The target is a CheW-like domain-containing protein from unclassified candidate division NC10.

Target sequence: MMADPLALEVLCFRLGGILWGIEAEQVDRIARPEETLDDPLLDPARVLGVAPRDSTSGQRLLLRPGAARVVLPVDEILDLVSLSTNDLAALPPLIAGALPDERIWGVGKMGDEVLLLLDVATLCGAKTQAGDMAGREEG

Starting minibinder sequence: SKRRARRIKKLAERLRKERKFFDKNFDKIYEVFSKANFGISREKFQDLFDPVQEIWEKKIEKLEKLAAKMAKQ

Predicted structure:
């Protein structure tokens, strides 16, 4: 019998009534409520296709998809969880190709809820408003 | 070779696991994709999934046969 030693550490959050997850290693930190940030701000409607809930005082995640840092506003940060291979699956290529959004690489399970796993590098490749991805860091 | 056969067999086992995950959680996965502004009906989501199930099954069978062949000589 084999346990899965490669559990994925995932930061879970709500945005647009949907549960999302990002690998913890790609999250820099959570911004403080009144903190001023100079990093590019992503618009969830443009990058993820979701409308924020009515919470305008939600939280902000600082993400590191590489050398650049970007800000993602979210409705609510929930928890840092460890997902085993029994709790997650990559999207099959046919399903991934049928969706208009390559930003989602997989699905996970947290209790009775399903979450969408984000590819943070793809978020930074999406064309968004002023202050986002002007340059790419070379390898 | 036996090492390559073992890797291919593990790939087939992973695909079976992912297929089972999607089967077990189909309704919840649909709910999340529906909320993610894709505007997809349950019937259309099922229609999207049916060919995926066929492709999974065929790919798993091919990988298992290839692994068995490579393990034999």
């Amino acid at each position: 019998m084999m346990a899965d030693p490669l559990a994925l550490e995932v930061l879970c959050f709500r945005l647009g009534g949907i549960l999302w997850g990002i690998e913890a290693e790609q999250v820099d930190r959570i911004a403080r409520p009144e903190e001023t940030l100079d990093d590019p701000l992503l618009d969830p409607a443009r990058v993820l296709g979701v409308a924020p809930r009515d919470s305008t005082s939600g939280q902000r995640l600082l993400l590191r998809p590489g050398a650049a840092r970007v800000v993602l506003p979210v409705d609510e940060i929930l928890d840092l969880v460890s997902l085993s291979t029994n709790d997650l699956a990559a999207l099959p290529p046919l399903i991934a190709g049928a969706l208009p959004d390559e930003r989602i690489w997989g699905v996970g399970k947290m209790g009775d809820e399903v979450l969408l796993l984000l590819d943070v590098a793809t978020l930074c490749g999406a064309k968004t408003q002023a202050g986002d991805m002007a340059g790419r860091e070379e390898g | 070779s036996k090492r390559r056969a073992r890797r291919i067999k593990k790939l087939a086992e992973r695909l079976r696991k992912e297929r089972k995950f999607f089967d077990k959680n189909f309704d919840k996965i649909y709910e999340v994709f529906s909320k993610a502004n894709f505007g997809i009906s349950r019937e259309k989501f099922q229609d999207l999934f049916d060919p995926v199930q066929e492709i999974w099954e065929k790919k798993i069978e091919k990988l298992e046969k290839l692994a068995a062949k490579m393990a034999k000589q």

Every structure and binding outcome here is predicted by computation; none is measured.

## Variant 1: position 21

The first replacement is F to L at position 21, in the binder's first helix, and predicted binding is weaker. Neither the starting design nor the variant settles into a reliable pose, so contacts cannot explain the cost of losing the ring.

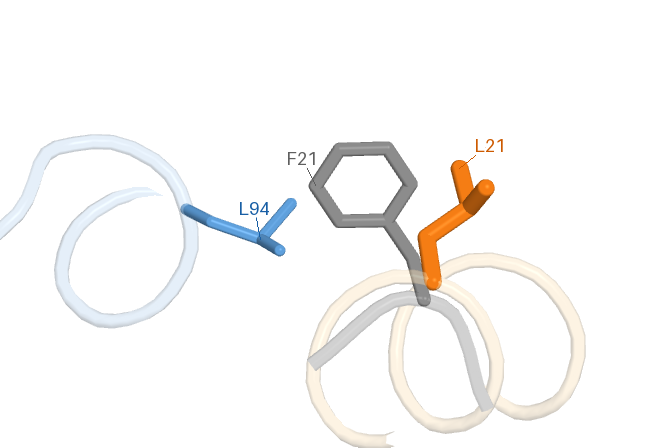
F to L at position 21, with the old binder laid onto the new pose, the old side chain gray, the new one orange and target L94 blue. Throughout, dashed lines are the polar contacts of just the one model drawn; some don't hold up in repeat predictions, and the text doesn't count them.

## Variant 2: position 33

F to W at position 33, also in the first helix, leaves predicted binding about the same. The tryptophan can be placed against target A89, P92 and V107, with a hydrogen bond to the backbone of A90. These plausible contacts bring no net advantage, and F33 stays.

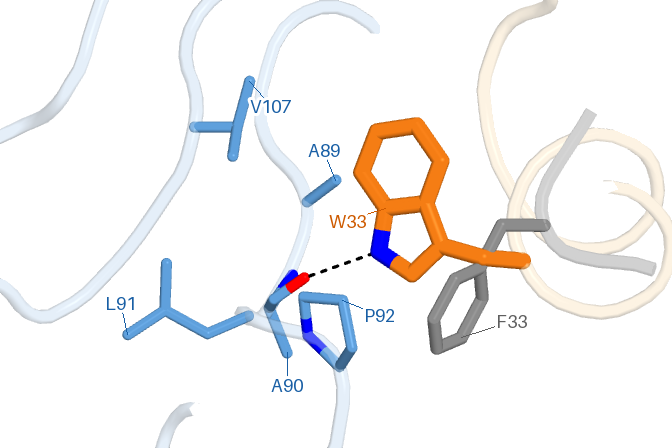
F to W at position 33 near target A89, A90, P92 and V107, with the old binder laid onto the new pose.

## Variant 3: position 32

With V to M at position 32, predicted binding is weaker than for the start. Methionine puts a longer, more flexible side chain on the first helix, but the binder's placement remains uncertain and offers no explanation.

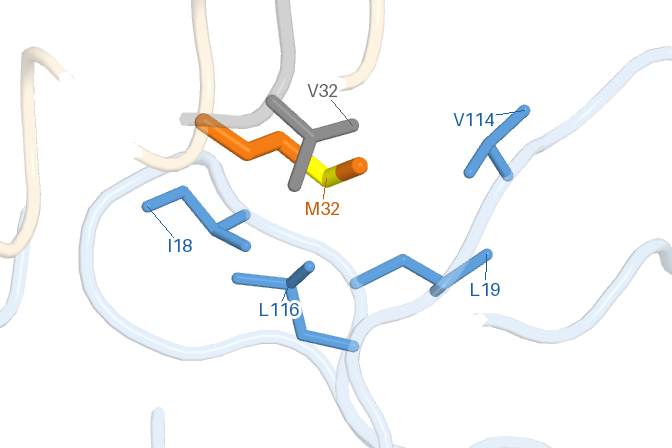
V to M at position 32, with target I18, L19, V114 and L116.

## Variant 4: position 18

E to N at position 18 weakens predicted binding. This first-helix side chain becomes shorter and loses its charge. Without a dependable pose, neither change can be tied to a target contact.

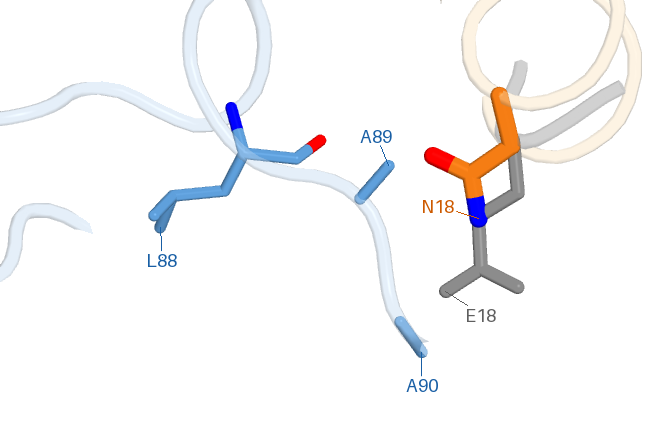
E to N at position 18, with target L88, A89 and A90.

## Variant 5: position 48

In the binder's second helix, L to Y at position 48 gives weaker predicted binding. The larger, partly polar ring leaves the docking unresolved, and the starting sequence is still the best design so far.

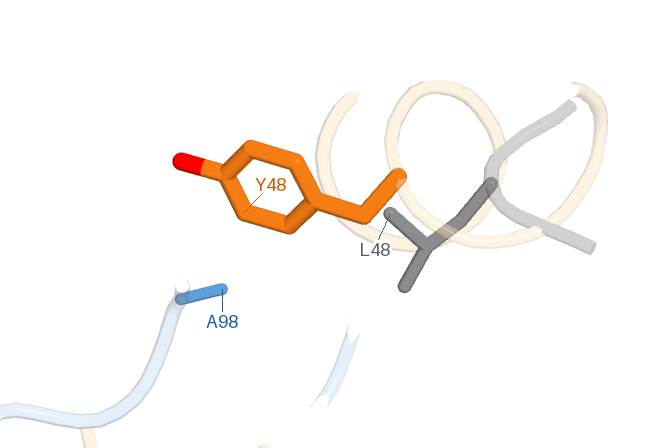
L to Y at binder position 48, with target A98.

## Variant 6: position 18

E to D at position 18 makes predicted binding stronger. The binder now takes a defined pose, with D18 resting against A89 on a target strand. Aspartate is one methylene shorter than glutamate and keeps the charge. Since the similarly sized asparagine does not help, short reach and a carboxylate may matter together, although contact with an alanine does not explain a preference for charge. D18 is carried forward.

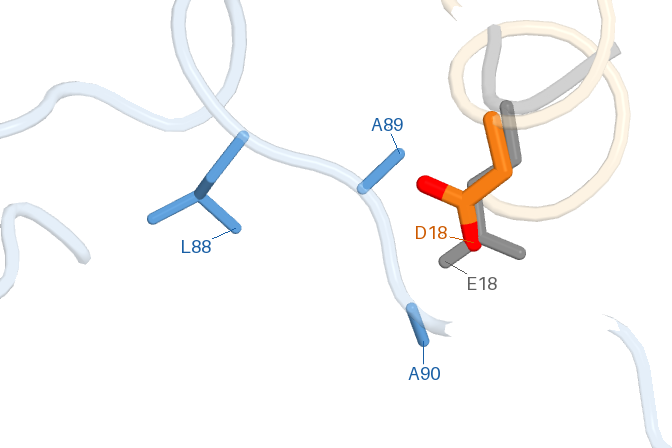
E to D at position 18, with target L88, A89 and A90.

## Variant 7: positions 21, 28, 32 and 36

This variant combines F to M at position 21, K to S at position 28, V to Y at position 32 and A to H at position 36. Predicted binding is far weaker, and the defined pose is lost.

All four sit along the first helix. In the best design so far, F21 covers two stretches of the target, D87 to A89 and V107 to K109. K28 lies against target V114, V32 meets V114 and L116, and A36 just reaches a mostly hydrophobic patch around target I18, V50 and L116. Much of the binding face changes at once, so no single replacement can be blamed.

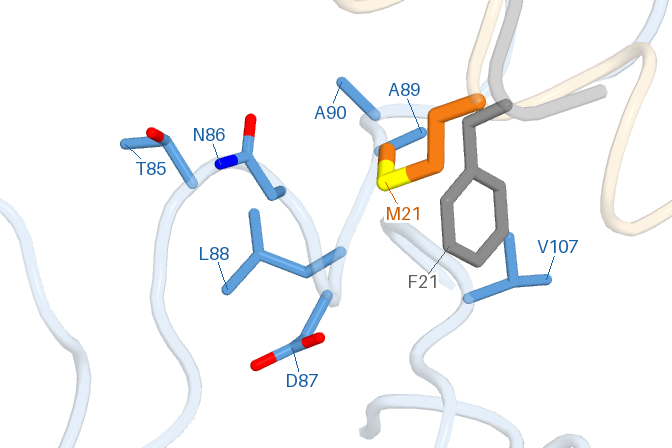
F to M at position 21 near target D87, L88, A89 and V107, with the variant laid onto the earlier design's pose.

## Variant 8: position 56

Predicted binding weakens with W to F at position 56. The tryptophan, on the second helix, lies against P92 in a target loop, whereas the variant has no reliable placement. Proline rings pack well on aromatic faces, and the broader indole probably makes the better platform.

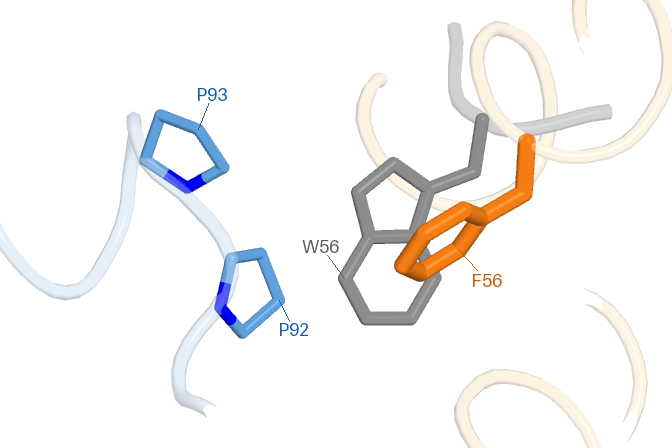
W to F at position 56, with target P92 and P93.

## Variant 9: position 21

F to W at position 21 makes predicted binding far weaker. The phenyl ring's seat across target A89, V107 and G108 gives way to an uncertain pose. Small residues such as alanine and glycine can let a ring lie close to a strand's backbone, and the indole may be too large for that space. Leucine also loses ground, in the starting design, which suggests a fit particular to phenylalanine.

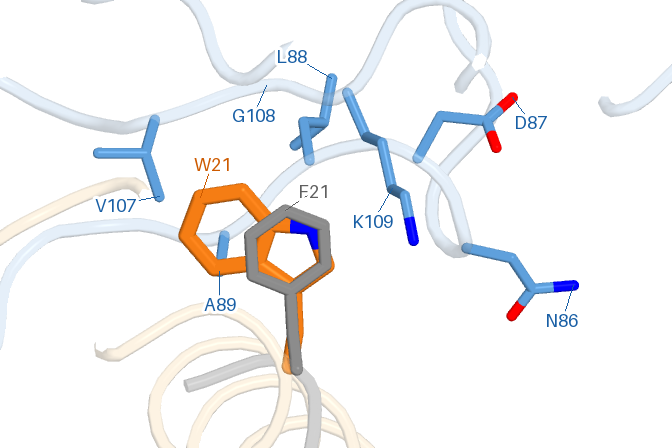
F to W at position 21 near target A89, V107, G108 and K109, with the variant laid onto the earlier design's pose.

## Variant 10: position 48

L to W at position 48 results in weaker predicted binding. Binder L48 only grazes L94, I95 and A98 on a target helix, and with tryptophan the binder no longer docks convincingly. Taken with the tyrosine result, this suggests that the light contact does not signal room for a large ring.

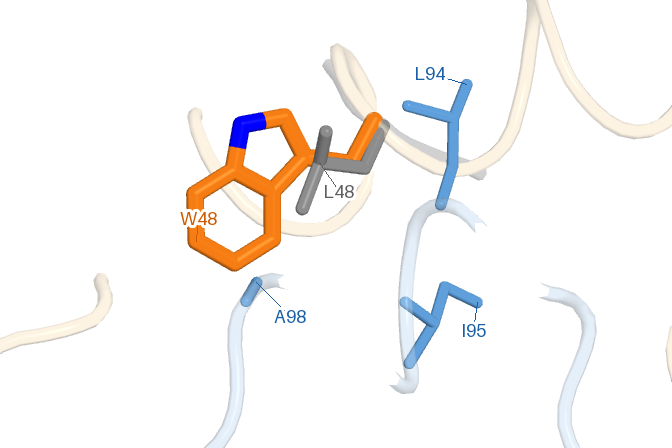
L to W at binder position 48, with target L94, I95 and A98.

## Variant 11: position 32

With V to L at position 32, predicted binding is weaker. Valine sits against the target's strand residues V114 and L116, while the leucine variant cannot be placed with confidence. As with methionine, the extra length may be hard to accommodate where the helix runs close to the strand.

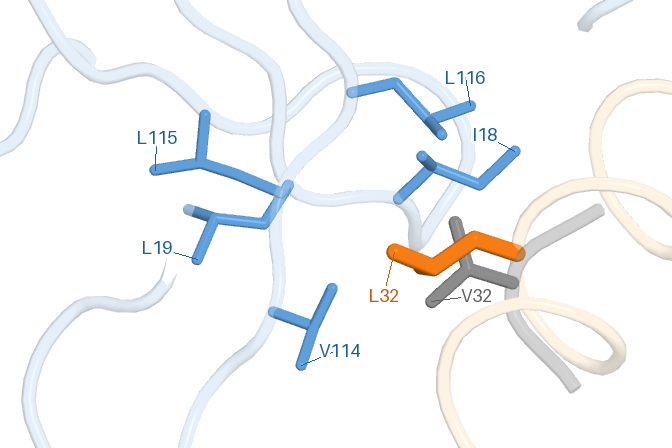
V to L at position 32, with target I18, V114 and L116.

## Variant 12: positions 32, 36, 40 and 56

The replacements are V to F at position 32, A to Y at position 36, I to L at position 40 and W to Y at position 56. Predicted binding is far weaker, with no trustworthy pose. Two large rings replace small residues facing target L116, and the indole against target P92 is gone; I40, in the binder's loop, has no consistent contact to lose. Crowding along the first helix is plausible, but the effects cannot be separated.

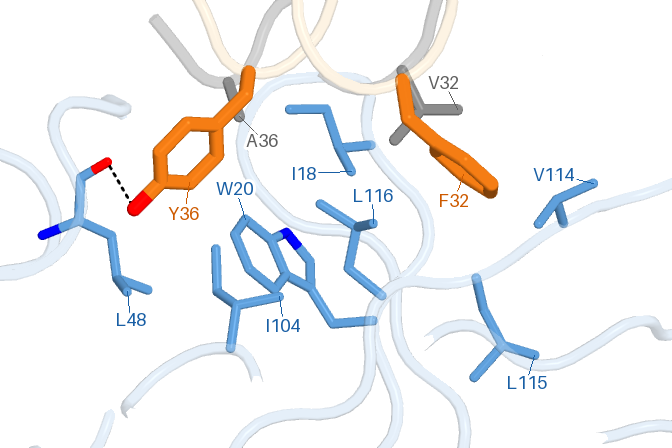
A to Y at position 36 and V to F at position 32, with target I18, W20, V114 and L116.

## Variant 13: position 36

A to L at position 36 strengthens predicted binding. Where alanine hardly reaches the surface, leucine nestles against target I18, W20 and L116, apparently filling a hydrophobic hollow.

Contacts shift elsewhere too. Binder F33 and L48 now engage target I95, and K35 hydrogen bonds to the backbone of target G17. Binder I29 loses its packing with target V107, as does F38 with target I104. L36 joins D18 in the best design so far.

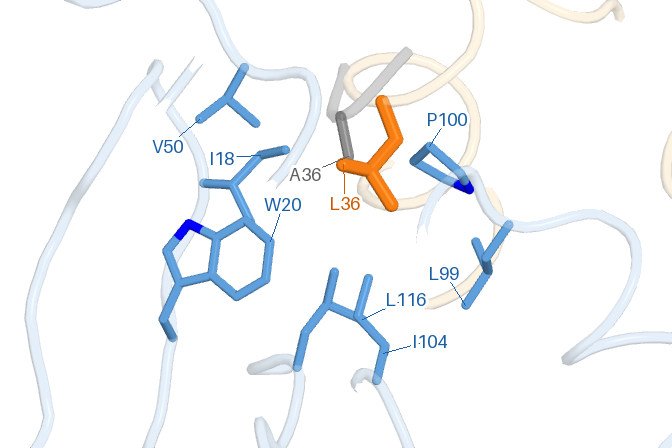
A to L at position 36, with target I18, W20, I104 and L116.

## Variant 14: positions 29 and 32

Pairing I to L at position 29 with V to T at position 32 gives far weaker predicted binding. Beforehand, both first-helix residues touch target V114, and V32 also touches L116; afterward the pose is unresolved. One replacement moves a branch point and the other exchanges a methyl for a hydroxyl. Either, or their combination, could disturb the packing.

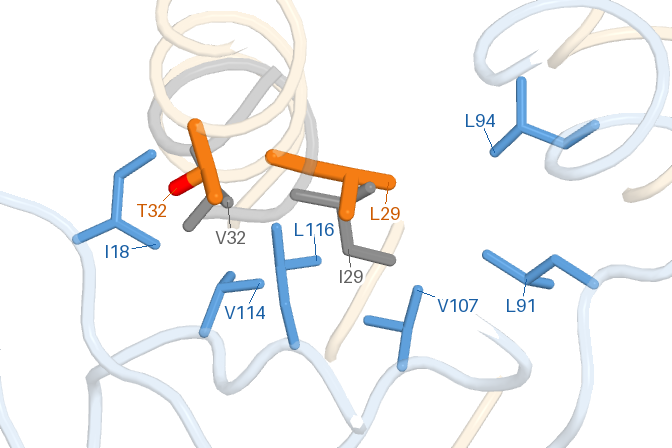
V to T at position 32 and I to L at position 29, with target V107, V114 and L116.

## Variant 15: positions 17 and 52

Pairing K to L at position 17 with V to T at position 52 gives stronger predicted binding. On the first helix, L17 skims target T85 and N86 just as lysine does. On the second, T52 keeps valine's contact with target P92 but gives up L94 and I95.

Those local contacts do not explain the gain. It may come from new hydrogen bonds to the target's backbone, from binder R14 to T85 and L88 and from binder D18 to A90. Neither replacement can be credited alone, and both are kept.

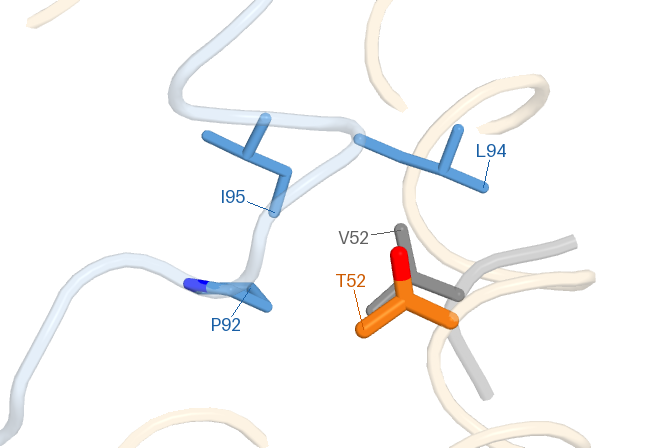
V to T at position 52, with target P92, L94 and I95.

## Variant 16: positions 28, 29, 45 and 48

Here K to E at position 28 comes with I to L at position 29, F to L at position 45 and L to I at position 48. Predicted binding is weaker.

E28 hydrogen bonds to the backbone of target V114, replacing lysine's bond to the backbone of D112. L29 still meets target V107 and V114, and I48 touches target L94 as well as I95. However, L45 loses the phenylalanine's hold on I95, and binder F21 and F22 shed contacts with target L88, A89 and L91. The lost aromatic packing may outweigh new contacts from binder N25, V32 and F38, though no one replacement is isolated.

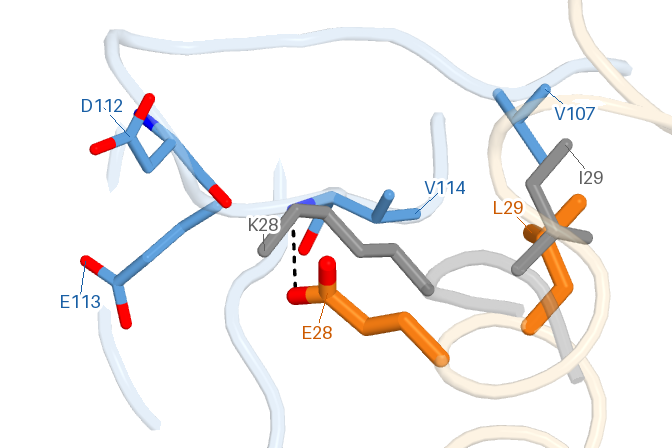
K to E at position 28 and I to L at position 29, with target V107, D112, E113 and V114.

## Variant 17: position 29

On its own, I to L at position 29 weakens predicted binding. Both isomers touch target V107 and V114, so the contacts give no reason; isoleucine's branch near the backbone may simply fit these valines better. This replacement could account for part of the loss in the two earlier combinations containing it.

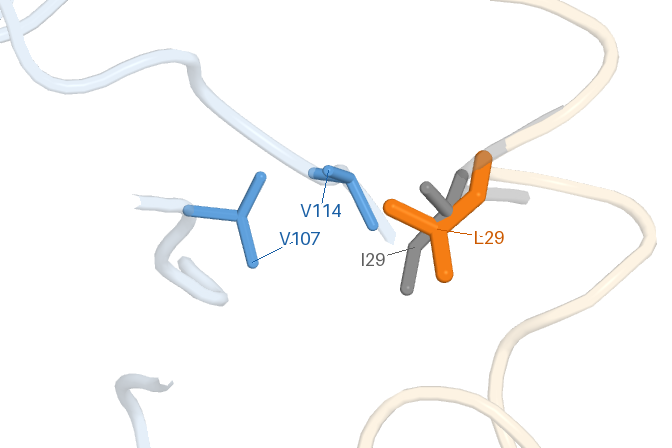
I to L at position 29, with target V107 and V114.

## Variant 18: position 51

Predicted binding is essentially unchanged by P to K at position 51. Proline rests against target L94, which lysine only brushes. Lysine generally suits a helix better, and that might offset the lost packing. The replacement is not adopted here.

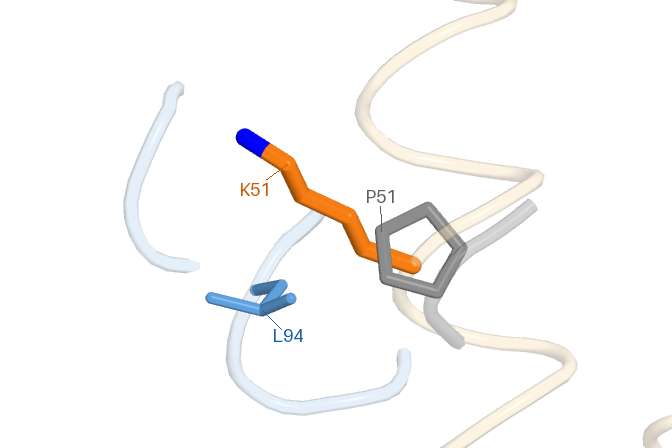
P to K at position 51, with target L94.

## Variant 19: positions 28, 32, 40 and 51

This variant carries K to Q at position 28, V to T at position 32, I to V at position 40 and P to K at position 51. Predicted binding is stronger, and all four are kept.

Q28 preserves the hydrogen bond to the backbone of target D112 and the contact with V114, since its amide, like lysine's amine, can act as a donor. T32 holds target L116 but lets go of V114, while V40 and K51 lightly touch target A98 and L94, respectively. Binder F33 trades target L91 for V107, D18 loses its bond to target A90, and N25 stops packing against target K109.

These mixed changes point to no single cause. K51 is neutral alone, and T32 also appears in a variant with far weaker predicted binding, so threonine is evidently tolerated here without being shown to help.

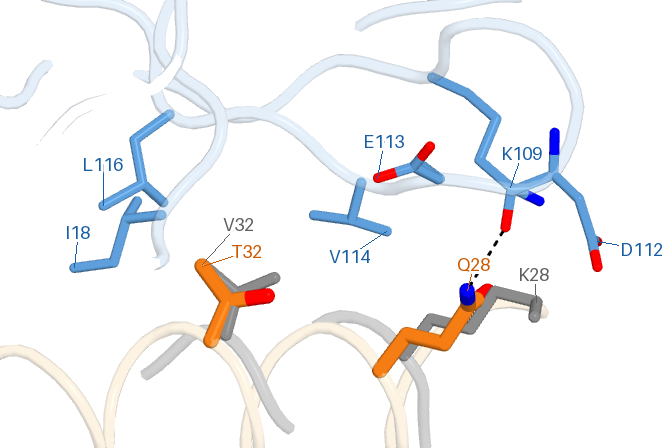
K to Q at position 28 and V to T at position 32, with target D112, V114 and L116.

## The best design overall

Variant 19 is the best design, with a confidently modelled interface and far stronger predicted binding than the start. Its new residues are L17, D18, Q28, T32, L36, V40, K51 and T52.

Final sequence: SKRRARRIKKLAERLRLDRKFFDKNFDQIYETFSKLNFGVSREKFQDLFDKTQEIWEKKIEKLEKLAAKMAKQ

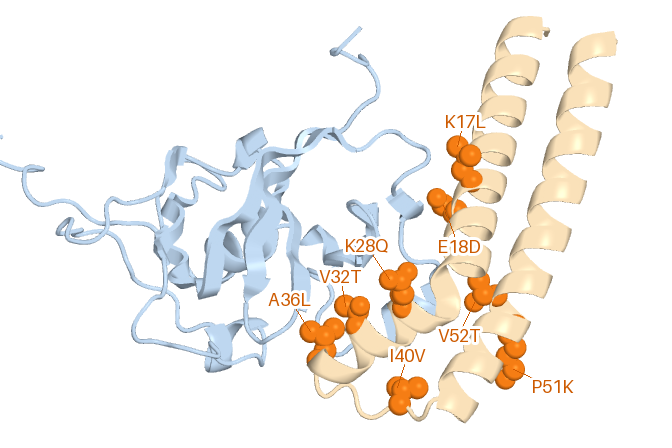
The whole final complex, with the target pale blue, the binder pale orange and side chains that differ from the start as orange spheres.

## What this target wants

The predictions favor a first helix that lays closely fitted hydrophobic side chains across the target's strands. That means phenylalanine at position 21 over target A89 and G108, isoleucine at 29 against V107 and V114, and leucine at 36 against I18, W20, I104 and L116. Position 32 does best small and branched, as valine or, in the final combination, threonine. Binder F22, F33 and F38 extend this face toward target L91, I95 and L99.

Around that core, the models favor aspartate at 18 and show polar residues bonding mainly to the target's backbone: binder R14 to T85 and L88, Q28 to D112, and K35 to G17. On the second helix, they favor tryptophan at 56, which joins T52 against target P92, while F45 and I55 cover target I95 and L94. Positions 14, 22, 35, 38 and 55 are never varied, so their roles rest on modelled contacts alone.

The predictions argue against long or aromatic side chains at 32, large rings at 48, a smaller ring at 56, and even conservative replacements at 21 and 29. Added bulk improves predicted binding most clearly at 36, where leucine reaches a hydrophobic patch that alanine leaves nearly untouched.